Side-chain replacements in a nanobody against an SCP2 domain-containing protein

The target is an SCP2 domain-containing protein from an Acidimicrobiia bacterium, or possibly one domain of it: MVRFLSPEWVAAATDALQSAGVTTDGGPPLVIQQVVEHPDGIRSTYRIRLDADGAEALGGFSGDATVVYRQSYEVASGIAGGELDAHVEFLMGRVVVSGDTKALVGHRAALERLSTALTGLREITDF

The starting binder is a 121-residue nanobody: EVQLVESGGGLVQPGGSLRLSCAASGRDIDEYNFGWFRQAPGKGRELVASIYSNGVTKYYPDSVEGRFTISRDNAKRMVYLQMNSLRAEDTAVYYCAAWLGGGSFIGQAYWGQGTQVTVSS

Folding the sequences together gives this model.
């Protein structure tokens, strides 16, 4: 078991994305930044980079992210664990997105495969 | 930019039916997911139906399952909510919403101004 948002979890995410062969399918590169705020005020940050050749998850914050998602730990863990619906949490304002959200239009299929690959981490993740 | 205009609300007796419509305008409407939300007086806004851009993935909470049906017609840029077997507790303002995204990665969301549904004898 690996702790959610730990460096080990981020490494497992990269392995999952690479094993599933996640790419942009020929579209432009994307950098998706995640910012998770813990109850104690500490932030966990990681980002997912994908291009035509593959995808990887990296710890930390990048100033050049295409989009930035911000949410609490409770919301992030609920979505990752399957207890919460990401679309509902976003529409209700509990996931905040900023950046170039229009860039997502051409990447729907890649984003679905990315999400499916990360869902496989549930079985090994300690929330 | 996406703009959404709801219509079809009104007064209806318990057990009756209404069909709500949401006219969507803007670029790439067929790439959007759509949903209907409602808000009763003194209550929070809640999801009552959603339909993804693939046109087949739909979701309904238990409170409306079997009574409400969401559908979309991309050629007409319309989203519909068929509401059957209406009950007093369905009284609310109903809102259409549209959003981009795939999987857990959601983009910009847009909301309509709402249409009133009142179920009363």
């Amino acid at each position: 078991m690996v702790r959610f948002l730990s460096p080990e979890w981020v490494a497992a995410a990269t392995d999952a994305l690479q094993s599933a062969g996640v790419t942009t399918d020929g579209g432009p590169p994307l950098v998706i930044q995640q910012v998770v705020e813990h109850p104690d005020g500490i932030r966990s940050t990681y980002r997912i980079r994908l291009d035509a050749d593959g995808a990887e998850a990296l710890g930390g914050f990048s100033g050049d992210a295409t989009v930035v998602y911000r949410q609490s730990y409770e919301v992030a863990s609920g979505i990752a664990g399957g207890e919460l619906d990401a679309h509902v949490e976003f529409l209700m304002g509990r996931v905040v997105v900023s950046g170039d959200t229009k860039a997502l239009v051409g990447h729907r299929a890649a984003l679905e495969r990315l999400s499916t690959a990360l869902t496989g981490l549930r079985e090994i993740t300690d929330f | 930019e996406v703009q959404l205009v709801e219509s079809g609300g009104g007064l209806v007796q318990p057990g009756g039916s209404l069909r709500l419509s949401c006219a969507a305008s803007g670029r790439d409407i067929d790439e959007y997911n759509f949903g209907w939300f409602r808000q009763a007086p003194g209550k929070g806004r809640e999801l009552v139906a959603s339909i993804y851009s693939n046109g087949v993935t739909k979701y309904y909470p238990d409170s409306v399952e079997g009574r409400f049906t969401i559908s979309r017609d991309n050629a007409k840029r319309m989203v519909y909510l068929q509401m059957n077997s209406l009950r007093a507790e369905d009284t609310a303002v109903y809102y259409c919403a549209a959003w981009l995204g795939g999987g857990s990665f959601i983009g910009q969301a847009y909301w309509g101004q709402g249409t009133q549904v009142t179920v009363s004898s």

The site is largely helical, running over target residues Ala86 to Met92 and Thr101 to Ser115, with strands contributing Ile32, Tyr69 and Val97. The binder meets it through its CDR loops and part of its framework. Numbering is sequential along each chain and follows no antibody scheme. All structures and binding effects here are computed, and none has been tested by experiment. Each mutant is compared with the reference, the best design up to that point.

1. Phenylalanine in place of Tyr52, in CDR2, leaves predicted affinity about the same. The tyrosine rests against target His87, whereas the phenylalanine finds no steady partner. The pose shifts, and new contacts elsewhere, including binder Trp99 with target Val88, may offset those lost.

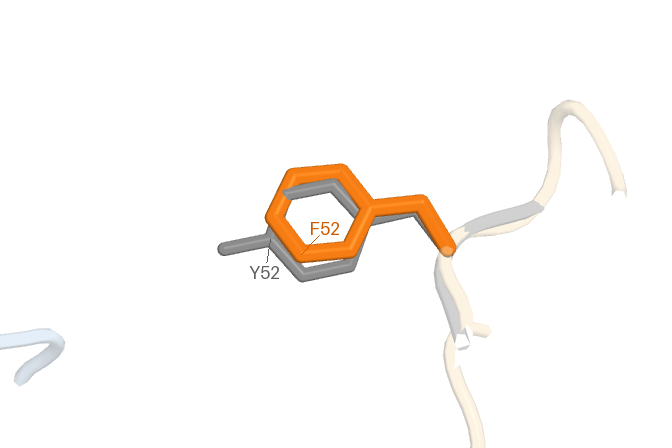
Phenylalanine (orange) in place of Tyr52 (gray), with the old binder laid onto the new pose and no target residue (otherwise blue) near enough to draw. Here and below, any dashes link polar atoms that lie close in one sampled model; the description keeps to bonds found in a majority of the models.

2. With isoleucine in place of Phe105, in CDR3, the modelled interaction holds steady. The ring reaches target Ile32, Tyr69, Leu111, Leu114 and Ser115, while isoleucine keeps only Tyr69. The contacts do not explain why this loss costs so little.

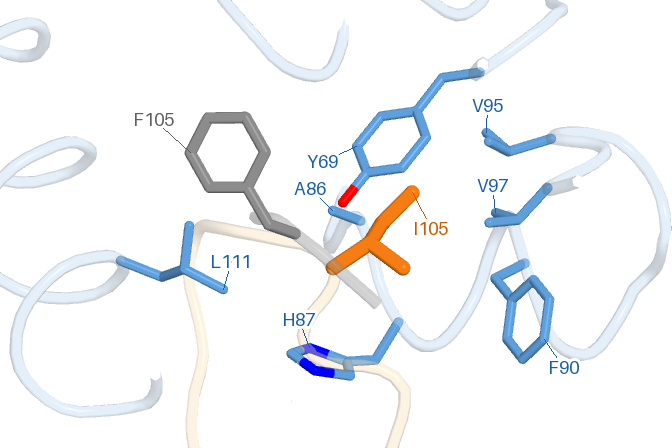
Isoleucine in place of Phe105, near target Tyr69, Phe90 and Leu111.

3. Glutamate in place of Gly107, in CDR3, decreases predicted affinity sharply. The glycine lies in glancing contact with target Tyr69, Phe90, Val97, Thr101 and Leu104, and the mutant cannot be placed reliably. This mostly nonpolar space probably cannot accommodate a long, charged side chain.

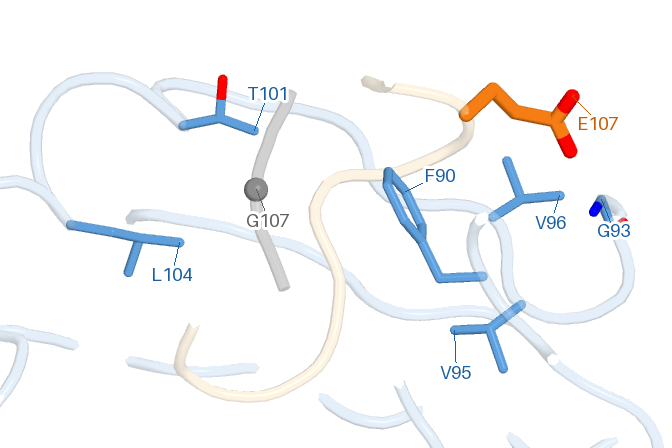
Glutamate in place of Gly107, laid onto the reference pose near target Phe90, Thr101 and Leu104.

4. Predicted affinity hardly moves with glutamine in place of Glu31, in CDR1. Both touch target Val105, but the neutral amide gives up the salt bridge to target Arg108, which therefore seems to contribute little.

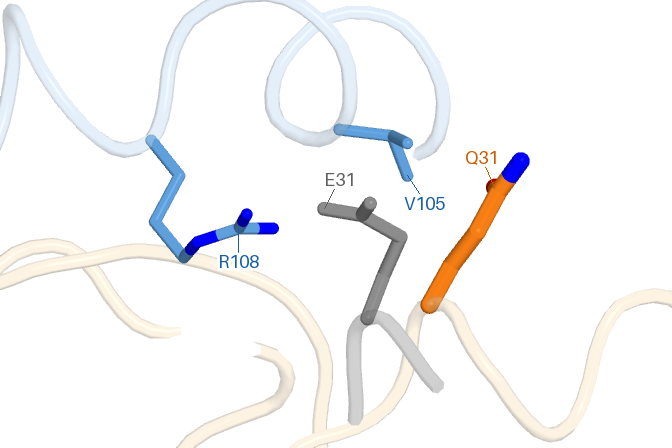
Glutamine in place of Glu31, with target Val105 and Arg108.

5. Tryptophan in place of Asp28, also in CDR1, has no clear effect on the modelled interaction. The aspartate grazes target Val105 and the tryptophan grazes target Lys102, so the large ring apparently finds little surface to bury.

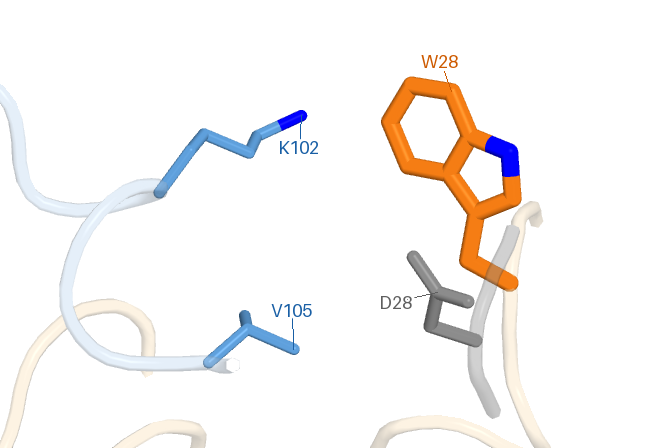
Tryptophan in place of Asp28, with target Lys102 and Val105.

6. Arginine in place of Ser104, in CDR3, gives much the same predicted affinity. It keeps the backbone hydrogen bond to target Ser115 and adds bonds to Ser115 and Thr119. It also approaches target Arg122, whose like charge may cancel the benefit.

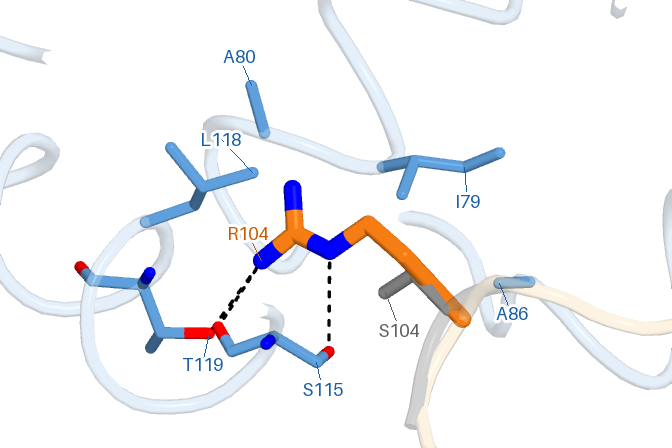
Arginine in place of Ser104, near target Ser115, Leu118 and Thr119.

7. The modelled interaction is essentially unchanged by tyrosine in place of Trp99, in CDR3. Either ring lies against target His87 and Leu91, suggesting that the smaller aromatic face is sufficient.

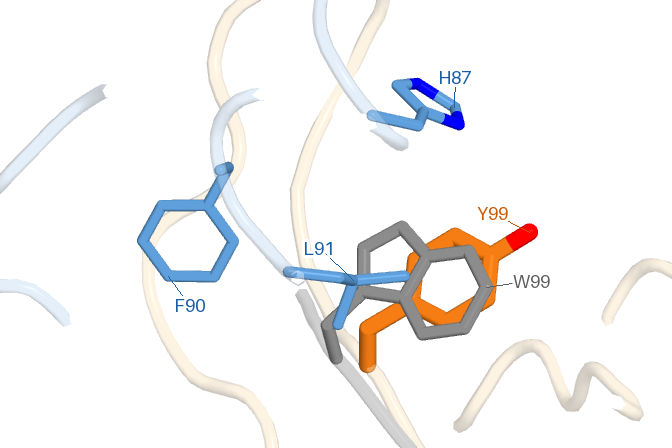
Tyrosine in place of Trp99, with target His87, Phe90 and Leu91.

8. With arginine in place of Ile106, in CDR3, the modelled interaction gets much weaker. Isoleucine nestles against target Ala86, His87 and Phe90 while its backbone hydrogen-bonds to Tyr69. The mutant has no dependable binding pose, plausibly because arginine is too long and too polar for this recess.

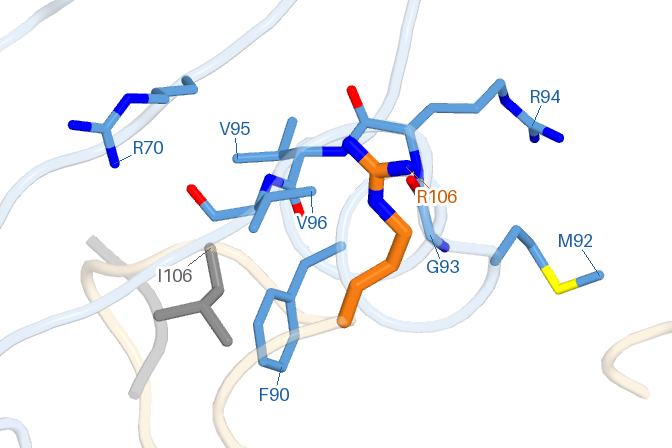
Arginine in place of Ile106, laid onto the reference pose near target Phe90, Met92 and Val95.

9. Leucine in place of Gly101, in CDR3, decreases predicted affinity. Glycine only brushes target Arg108, whereas leucine presses against Leu104, Arg108 and Leu111. The added contacts do not account for the decrease, though seating leucine there might strain the loop.

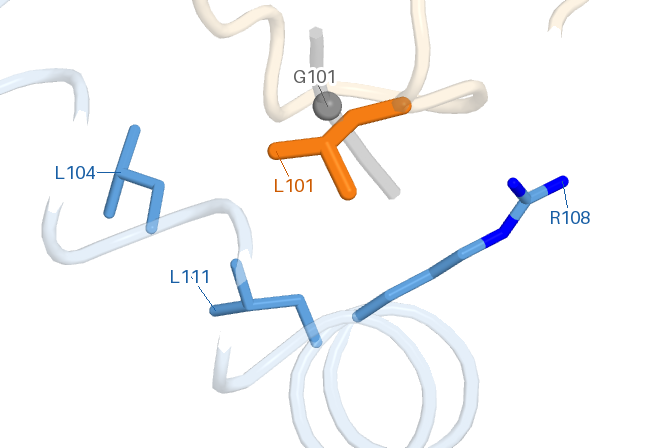
Leucine in place of Gly101, with target Leu104, Arg108 and Leu111.

10. Valine in place of Ile106 leaves the modelled interaction about as strong as before. It loses target Ala86 but retains His87, Phe90 and the backbone bond to Tyr69, so isoleucine's extra carbon appears dispensable.

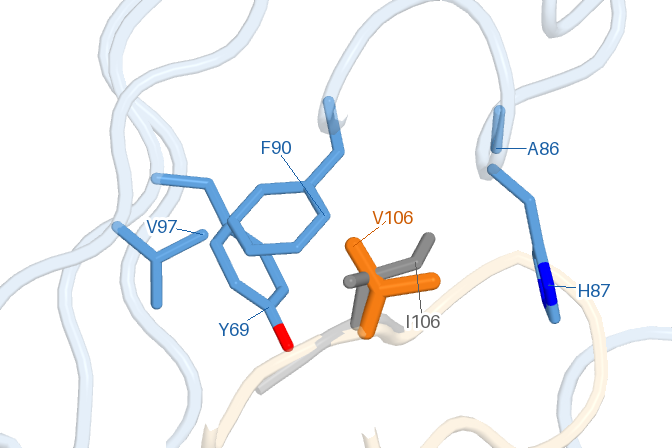
Valine in place of Ile106, near target Tyr69, Ala86, His87 and Phe90.

11. Predicted affinity stays level with histidine in place of Gln108, in CDR3. Glutamine skims target Phe90 and Thr101, while histidine hydrogen-bonds to Thr101 and touches Val105. The new bond may merely replace one made with water.

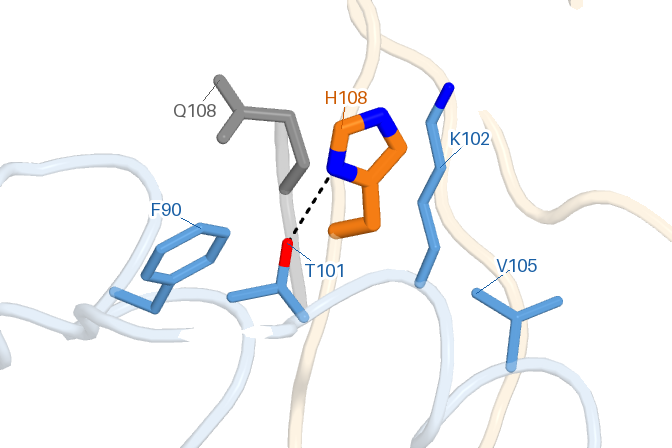
Histidine in place of Gln108, with target Phe90, Thr101, Lys102 and Val105.

12. Serine in place of Gly107 makes little difference to predicted affinity. It settles against target Thr101, which glycine only grazes. A small, neutral side chain seems to fit where glutamate does not. The starting design remains the reference.

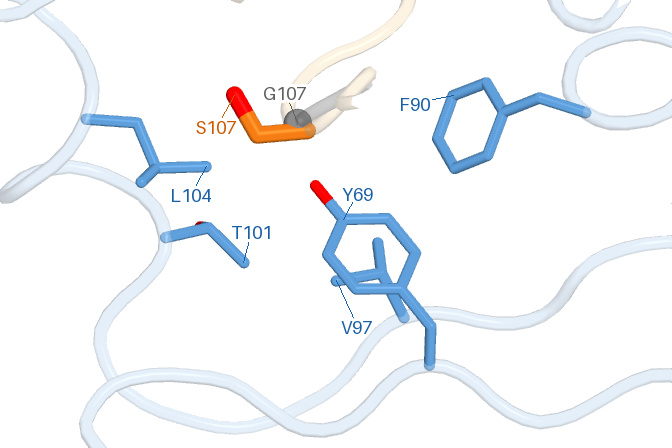
Serine in place of Gly107, near target Phe90, Thr101 and Leu104.

13. With alanine in place of Ile106, the modelled interaction gets stronger. Alanine keeps the backbone bond to target Tyr69 and the contacts with His87 and Phe90 but loses Ala86, and binder Phe105 leaves target Ser115. Valine has the same partners, so contacts alone do not explain the gain; removing the branch next to the backbone may ease the fit. This mutant becomes the reference.

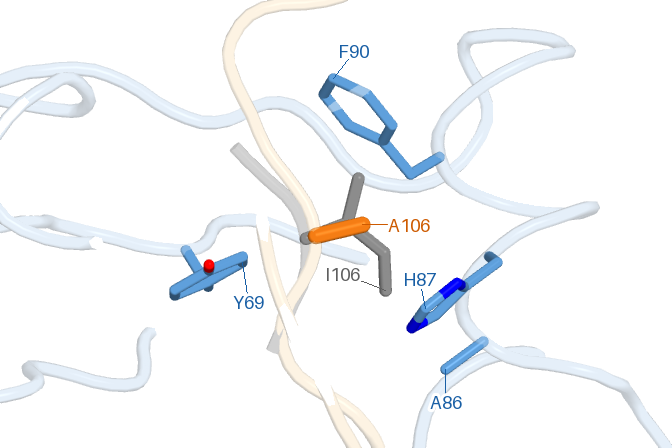
Alanine in place of Ile106, with target Tyr69, Ala86, His87 and Phe90.

14. Leucine in place of Gly102, in CDR3, increases predicted affinity. Glycine makes only marginal contact with target His87, Arg108, Leu111 and Glu112. Leucine lies against Leu104 and Arg108, and its backbone hydrogen-bonds to His87. It probably fills vacant space beside the nonpolar stem of the arginine. Other contacts rearrange too: binder Tyr52 gains a hydrogen bond to target Asp85, while binder Trp99 loses one to target His87. Leu102 joins Ala106 in the reference.

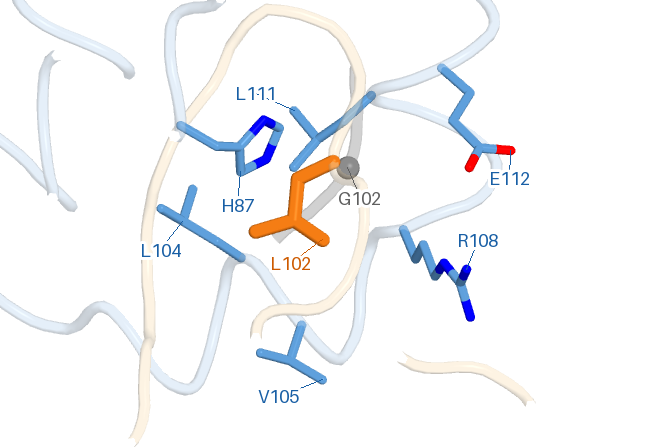
Leucine in place of Gly102, near target His87, Leu104, Arg108 and Leu111.

15. Arginine in place of Gly101 neither strengthens nor weakens the modelled interaction appreciably. It preserves the backbone bond that glycine now makes to target Arg108 and adds a salt bridge to Glu112, whose benefit may be spent on shedding water. Bulk alone thus seems not to explain the earlier leucine result at this position, although the reference has since changed. Gly101 is retained.

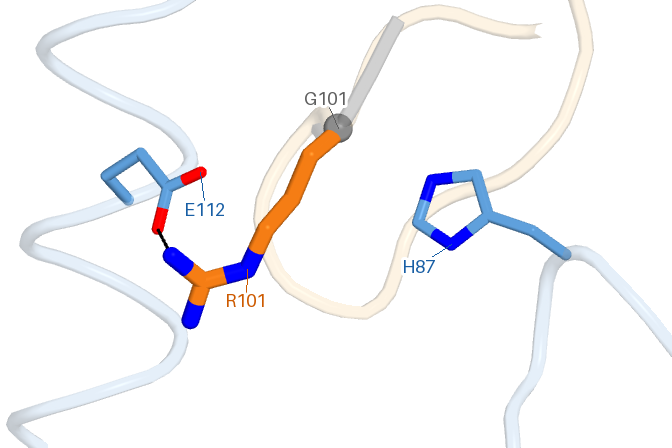
Arginine in place of Gly101, with target His87 and Glu112.

16. Predicted affinity increases with proline in place of Ala106. Proline keeps the backbone bond to target Tyr69 and the contacts with His87 and Phe90, and its ring also reaches Tyr69 and Ala86. Binder Phe105 gains its own backbone bond to Tyr69. The compact ring probably fills the recess while holding the loop in a suitable shape, and it is carried forward.

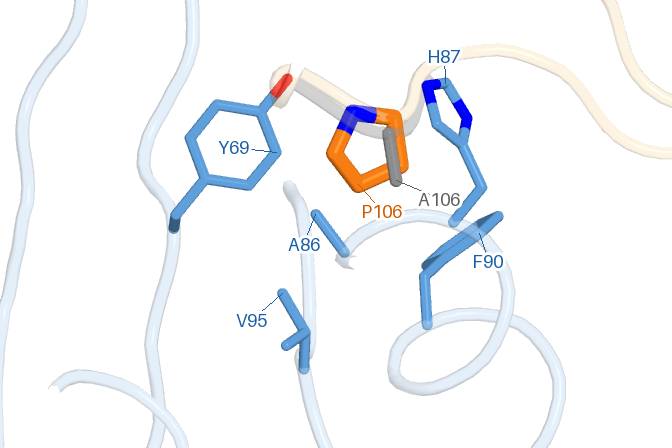
Proline in place of Ala106, with target Tyr69, Ala86, His87 and Phe90.

The best design overall has leucine in place of Gly102 and proline in place of Ile106. Its interface is modelled with confidence, and its predicted affinity is far above that of the starting binder.

Its sequence is: EVQLVESGGGLVQPGGSLRLSCAASGRDIDEYNFGWFRQAPGKGRELVASIYSNGVTKYYPDSVEGRFTISRDNAKRMVYLQMNSLRAEDTAVYYCAAWLGLGSFPGQAYWGQGTQVTVSS

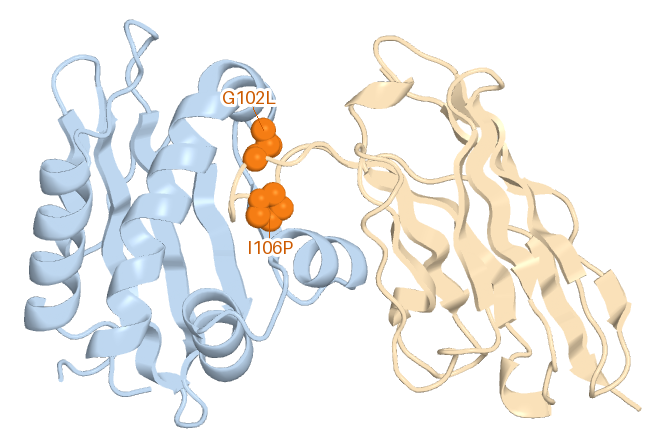
The final complex, with the target pale blue, the binder pale orange and the side chains that differ from the start as orange spheres.

The predictions favor a binder whose CDR3 combines nonpolar packing with backbone hydrogen bonds to target Tyr69, His87, Arg108 and Ser115. Binder position 106 is best served by a compact nonpolar residue, especially proline, against target Tyr69, Ala86, His87 and Phe90. Position 102 benefits from leucine beside target Leu104 and Arg108, and position 107 suits glycine or serine. Tryptophan or tyrosine at 99 covers target His87 and Leu91, while Phe105 occupies a hydrophobic patch but can give way to isoleucine. Framework residues Phe37 and Trp111, never varied here, also cover target Leu91.

The models argue against long, charged side chains at binder positions 106 and 107, and against leucine at 101. Extra hydrogen bonds or salt bridges from positions 101, 104 and 108 bring no clear predicted gain, so shape and nonpolar fit appear to matter more at this site than added polar contacts.